How does a small helical protein hold a surface that mixes exposed aromatic rings with acidic side chains? Rings invite nonpolar cover, while carboxylates need water or polar partners. That is the problem posed by this site on the minor capsid protein of Ligilactobacillus.

Target sequence: MIDLEERLQEAITSANLDLPTELYSGYLSGLDTPELRLMLLPGSQTIEEDMVGNKTRQFLAEVRMRDDDESRIQDTLYKIASFLDSEAFNLQSGNSSFTFTDLTITDFPHLIYADEGGKLIYTLDFSLTVDTYANGKD

Starting binder, 80 residues: SEEAELRAKLWEVLKRAVILRRKLKKMRRGEELTEEEREEFLEDLEFVEEVLEENPELLDDWKYEDVAFVLEKAREAAAQ

The target offers Y78 on a helix and F108 on a loop, flanked by D75, D85 and D102. The binder meets them with its first and third helices. Every structure and binding outcome here is computed; none is measured. Each variant is compared with the template, the best design so far, and replacements always refer to the binder.

Variant 1. Binder F69, in helix 3, has no steady contact with the target. After F69E, does the binder bind more or less avidly?

Result: More avidly, the prediction says, and this becomes the template. E69 makes no lasting contact either, but binder W62 now meets target D75, and binder D66 hydrogen-bonds to Y78 and S82. The benefit is probably indirect.

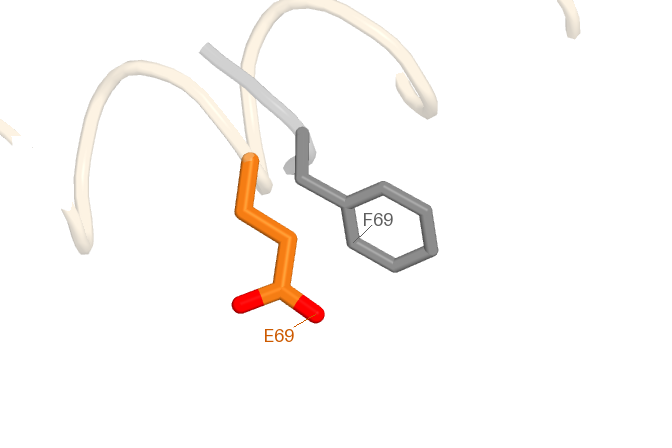
F69E, with no target residue near enough to draw; close-ups show old side chains in gray, new ones in orange and target residues in blue. Each close-up shows one of several predicted models, with close polar atoms joined by dashes; the description keeps to bonds found in a majority of the models.

Variant 2. Binder V18, in helix 1, rests against target F108. True or false: V18L would favor binding.

Result: False; predicted binding falls sharply. L18 touches both Y78 and F108, but its extra length may crowd the space between them.

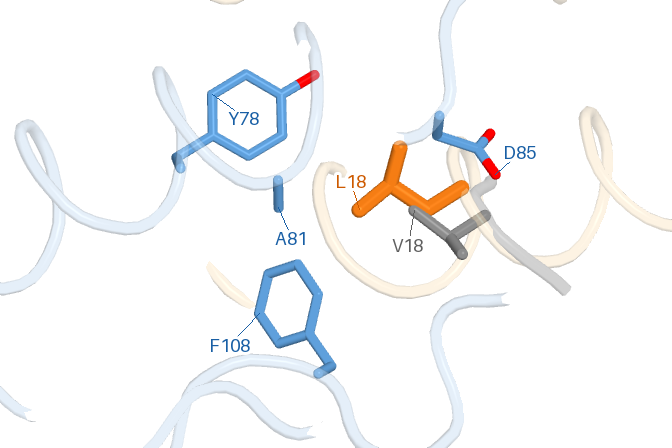
V18L beside target Y78, A81, D85 and F108.

Variant 3. Binder W11 contacts target Q74, Y78, F108 and P109. Binder K63 pairs with D75, binder D66 hydrogen-bonds to Y78 and S82, and both lean on Y78. Should we worry that W11S+K63I+D66M might wreck binding?

Result: Yes, binding is predicted to worsen greatly, and no reliable complex emerges. Losing the broad indole ring is a plausible cause, though two polar partners disappear with it.

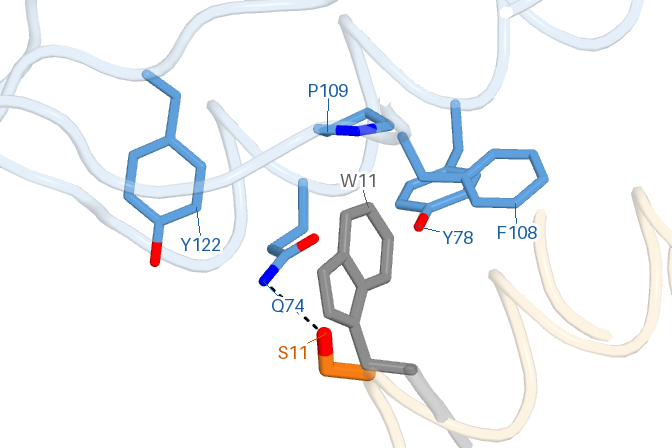
W11S with target Q74, Y78, F108, P109 and Y122.

Variant 4. Binder L14, in helix 1, lies against target Y78 and F108. Would L14Y tighten or loosen the grip?

Result: Loosen it greatly, by prediction. The binder finds no dependable placement, perhaps because a rigid phenol cannot fit where leucine does.

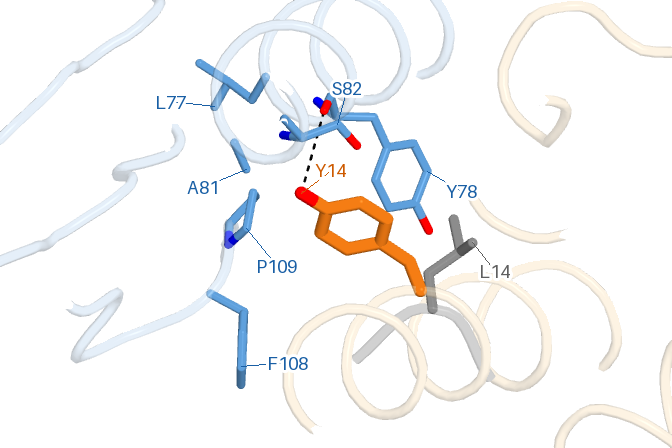
L14Y among target L77, Y78, A81, S82, F108 and P109.

Variant 5. Binder W11 and L14 both cover target Y78 and F108, while binder R22 hydrogen-bonds to the I105 backbone. After W11L+L14F+R22K, is binding more or less avid?

Result: Far less avid, it seems, with no trustworthy arrangement. Moving the ring from position 11 to 14 may spoil the fit, but the three effects cannot be separated.

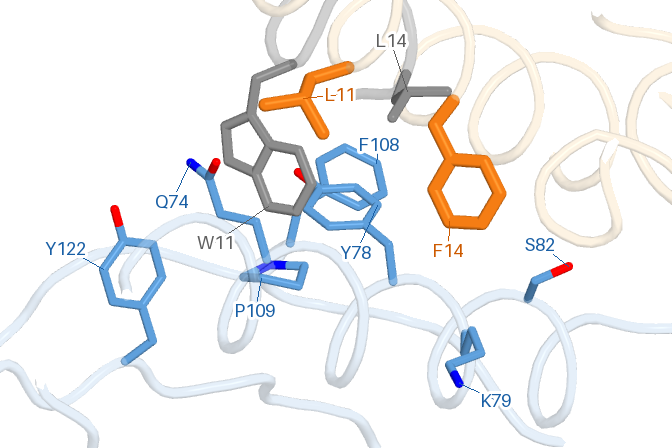
W11L and L14F near target Q74, Y78, F108, P109 and Y122.

Variant 6. In helix 1, binder L10 has no steady target partner, and R22 bonds to the backbone of target I105. True or false: L10K+R22Q would favor binding.

Result: True, as modelled, and both enter the template. Q22's neutral amide keeps the backbone bond, and the residue also nestles against I105. K10 has no regular partner. Binder K25 switches from target D102 to D85, and binder D66 loses its hydrogen bonds. Neither replacement can take sole credit.

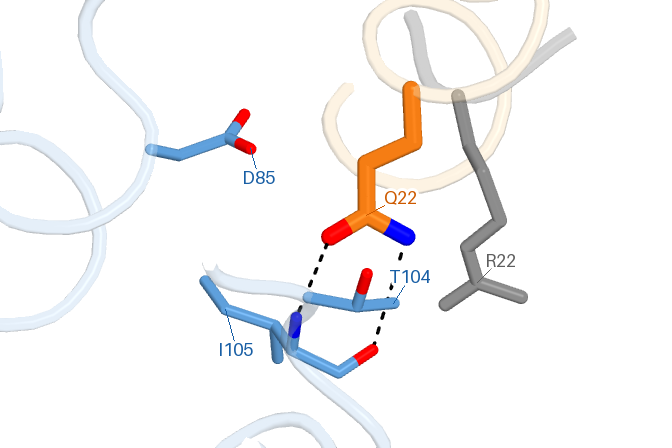
R22Q beside target D85, T104 and I105.

Variant 7. Binder Q22 holds target I105, while binder K63, in helix 3, forms a salt bridge with D75 and contacts Y78. Is Q22R+K63F cause for worry?

Result: Yes, predicted binding is much weaker. R22 retains the backbone bond, but F63 finds no steady partner. The binder shifts, taking W11 off target F108 and P109. Since arginine serves at 22 in earlier templates, phenylalanine is the likelier culprit.

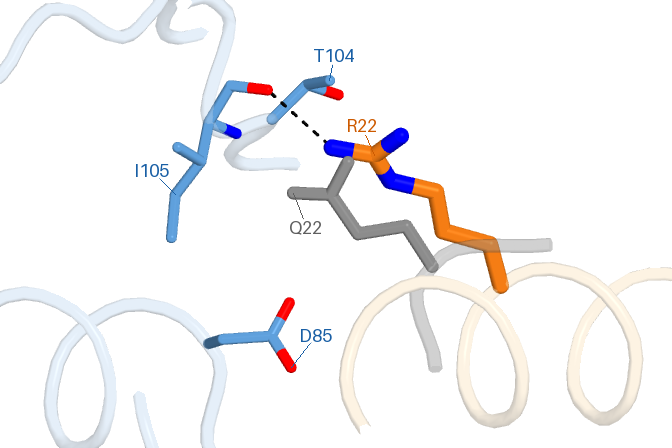
Q22R beside target D85, T104 and I105.

Variant 8. Binder K15 lies on target F108, and binder R21 and K63 pair with D85 and D75. Would K15N+R21E+K63E tighten or loosen the grip?

Result: Loosen it severely, the model suggests, leaving no credible complex. Three positive charges go and two negative ones arrive opposite target aspartates, so repulsion is a reasonable explanation.

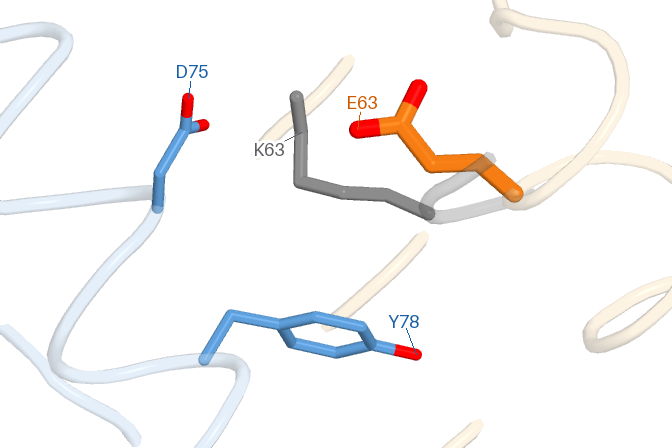
K63E, laid onto the template's pose, with target D75 and Y78.

Variant 9. Binder K15, in helix 1, touches only target F108. After K15M, does the binder hold on more or less avidly?

Result: Much less avidly, it appears. M15 still reaches F108, while binder K63 loses its backbone hydrogen bond to Y78. The contacts explain little; lysine's charge may matter near an aromatic ring on an acidic target.

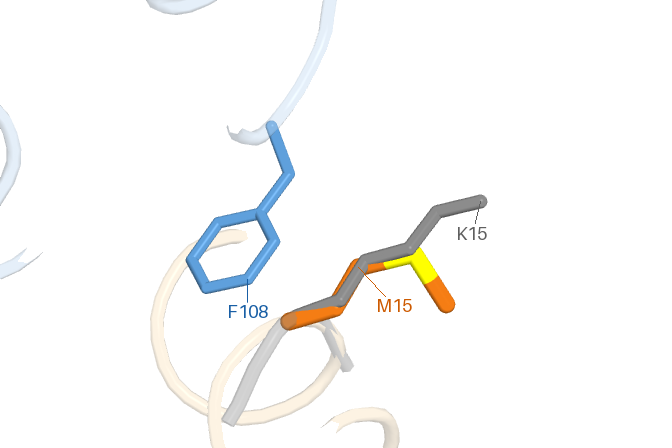
K15M against target F108.

Variant 10. Binder R7 has no steady target contact, R21 pairs with target D85, and K63 engages D75 and Y78. True or false: R7A+R21M+K63V would favor binding.

Result: True, by prediction, and all three join the template. A7's backbone bonds to target Q74, M21 lies on Y78 and S82, and V63 fits against D75, Y78 and K79. Binder K10 now engages S71, Q74 and D75, while W11 leaves Y78. Nonpolar packing and K10's new salt bridge may together outweigh the two bridges lost.

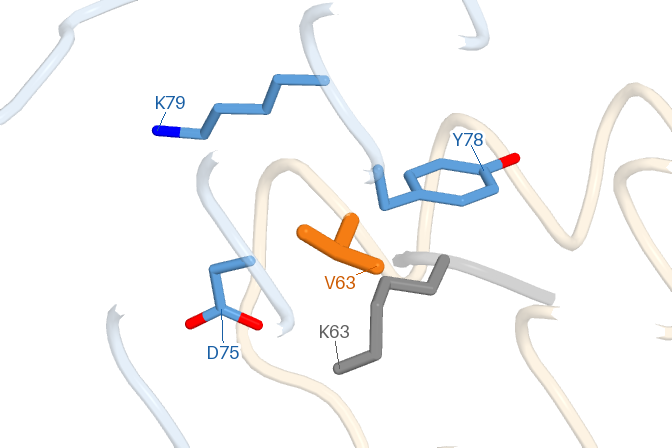
K63V with target D75, Y78 and K79.

Variant 11. Binder K15 still rests on target F108. Should we fear for binding with K15E?

Result: Yes, a large loss is predicted. E15 keeps the F108 contact, but binder D66 abandons Y78 for K79. Reversing the charge probably suits this acidic target poorly.

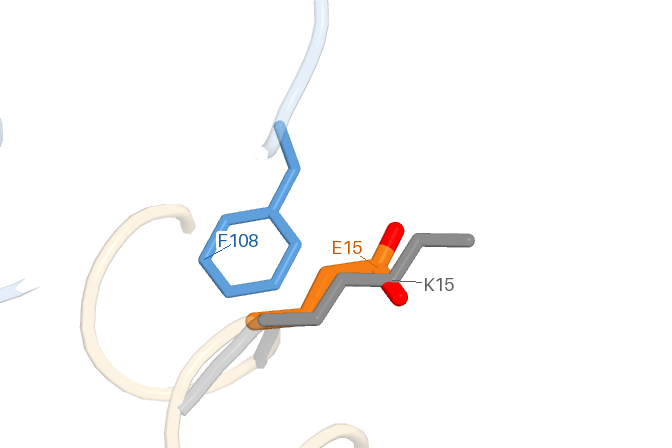
K15E against target F108.

Variant 12. Binder W11 now hydrogen-bonds to target E70 and Y122 and sits among I73, Q74, F108 and P109. Binder V63 touches D75, Y78 and K79. Would W11Y+V63Q tighten or loosen the grip?

Result: Loosen it drastically, in the prediction, with no convincing placement. Tyrosine may not reproduce the indole's shape and bonding, although glutamine at 63 could also be responsible.

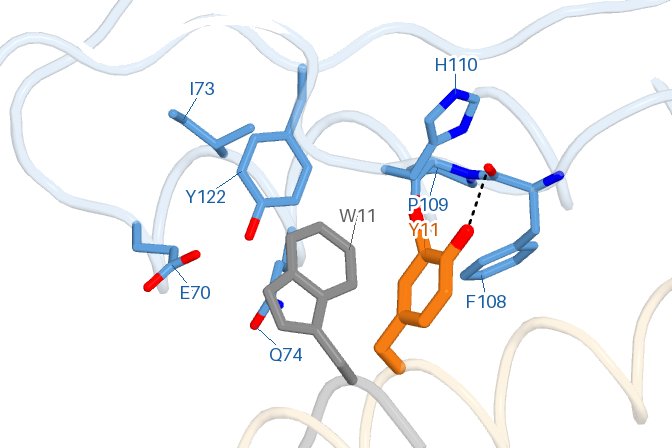
W11Y among target E70, I73, Q74, F108, P109, H110 and Y122.

Variant 13. Binder V63 sits against the target helix at D75, Y78 and K79. After V63M, is binding more or less avid?

Result: Far less avid, as computed. M63 keeps D75 and Y78 but misses K79; binder W62 leaves target L17, and binder D66 loses its bond to S82. In this template, the longer side chain may unsettle helix 3.

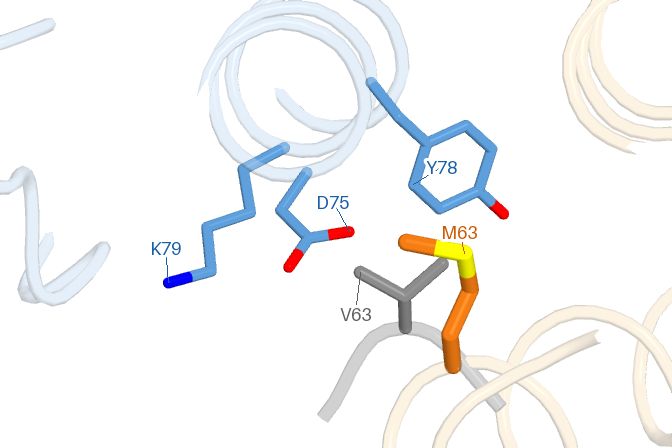
V63M with target D75, Y78 and K79.

Variant 14. Binder K15 leans on the ring of target F108. True or false: K15L would favor binding.

Result: False; it is expected to weaken binding. L15 touches F108, as methionine and glutamate do. All three lose to lysine, which suggests that its positive charge supplies something packing cannot.

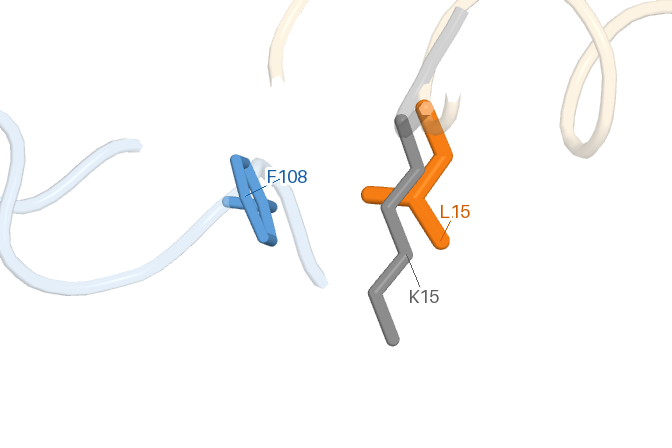
K15L against target F108.

Variant 15. Binder K10 engages target S71, Q74 and D75, W11 sits between E70 and F108, and Q22 bonds to the I105 backbone. Should K10S+W11T+Q22I worry us?

Result: Yes, predicted binding drops steeply and the binder's position becomes uncertain. Serine and threonine are probably too short for these contacts, and isoleucine's side chain cannot hydrogen-bond.

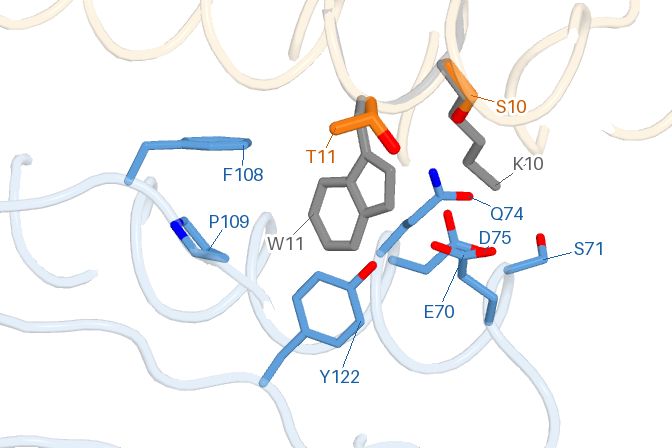
W11T and K10S, laid onto the template's pose, near target E70, S71, Q74, D75, F108, P109 and Y122.

Variant 16. Binder K10 hydrogen-bonds to target S71, lies along Q74 and pairs with D75. Would K10F tighten or loosen the grip?

Result: Loosen it greatly, the modelling indicates, with no reliable complex. A phenyl ring can make neither polar bond and may be too bulky here.

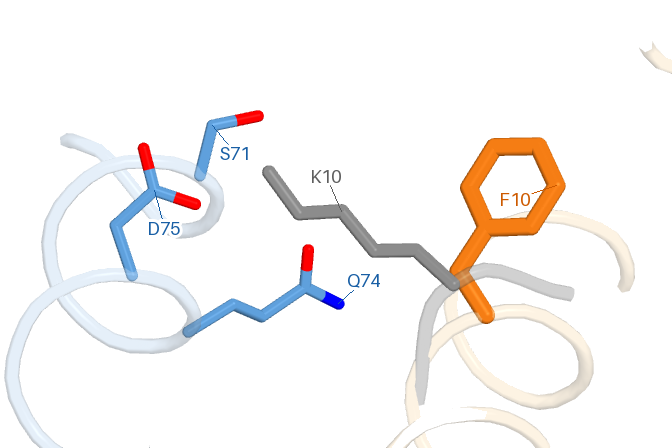
K10F near target S71, Q74 and D75.

Variant 17. Binder R29 pairs with target D102, loop residue D60 lies near the like-charged D75, and D66 hydrogen-bonds to Y78 and S82. After R29H+D60E+D66L, is binding more or less avid?

Result: Less avid, it seems. H29 only grazes D102, E60 stays near D75, and L66 lies against Y78, K79 and S82. Binder R28 gains a salt bridge to D85, but binder V63 loses Y78. The new contacts apparently do not repay those surrendered.

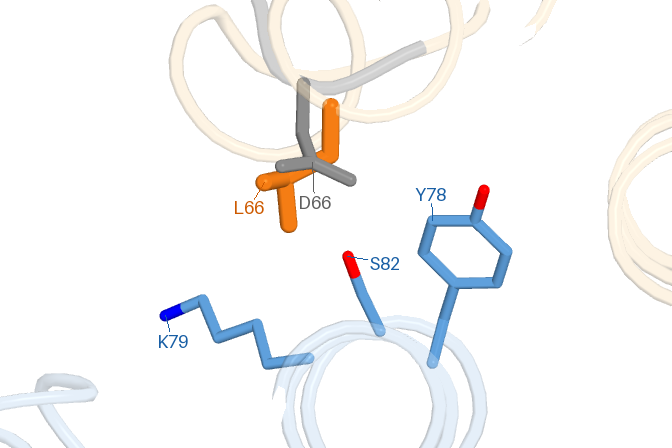
D66L with target Y78, K79 and S82.

The best design is variant 10, carrying R7A+L10K+R21M+R22Q+K63V+F69E. It has a confidently modelled interface and is predicted to bind far better than the start.

Final sequence: SEEAELAAKKWEVLKRAVILMQKLKKMRRGEELTEEEREEFLEDLEFVEEVLEENPELLDDWVYEDVAEVLEKAREAAAQ

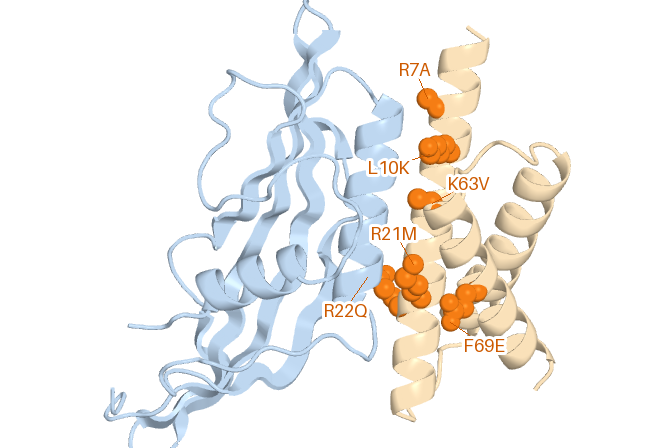
The final complex, with the target pale blue, the binder pale orange and side chains that differ from the start as orange spheres.

What does this target want? The predictions favor a closely fitted nonpolar center: binder L14 and V18 over target Y78 and F108, and W11 beside F108 and P109, bonding to E70 and Y122. W11 is never replaced alone, but every variant lacking it fares far worse. Binder M21 and a compact V63 add cover on Y78, though both arrive as part of a group.

Around that center, the predictions favor lysine at binder position 10, facing target D75, and at 15, beside F108. The best design also has hydrogen-bonding side chains at 22, for the I105 backbone, and at 66, for Y78 and S82, while binder K25, R28 and R29 meet the acidic patch of D85, E87 and D102. Away from the contacts, glutamate is preferred to phenylalanine at 69.

The predictions argue against added bulk at binder positions 14, 18 and 63, an aromatic ring at 10, and loss of the positive charge at 15. An extra contact is no guarantee of better predicted binding.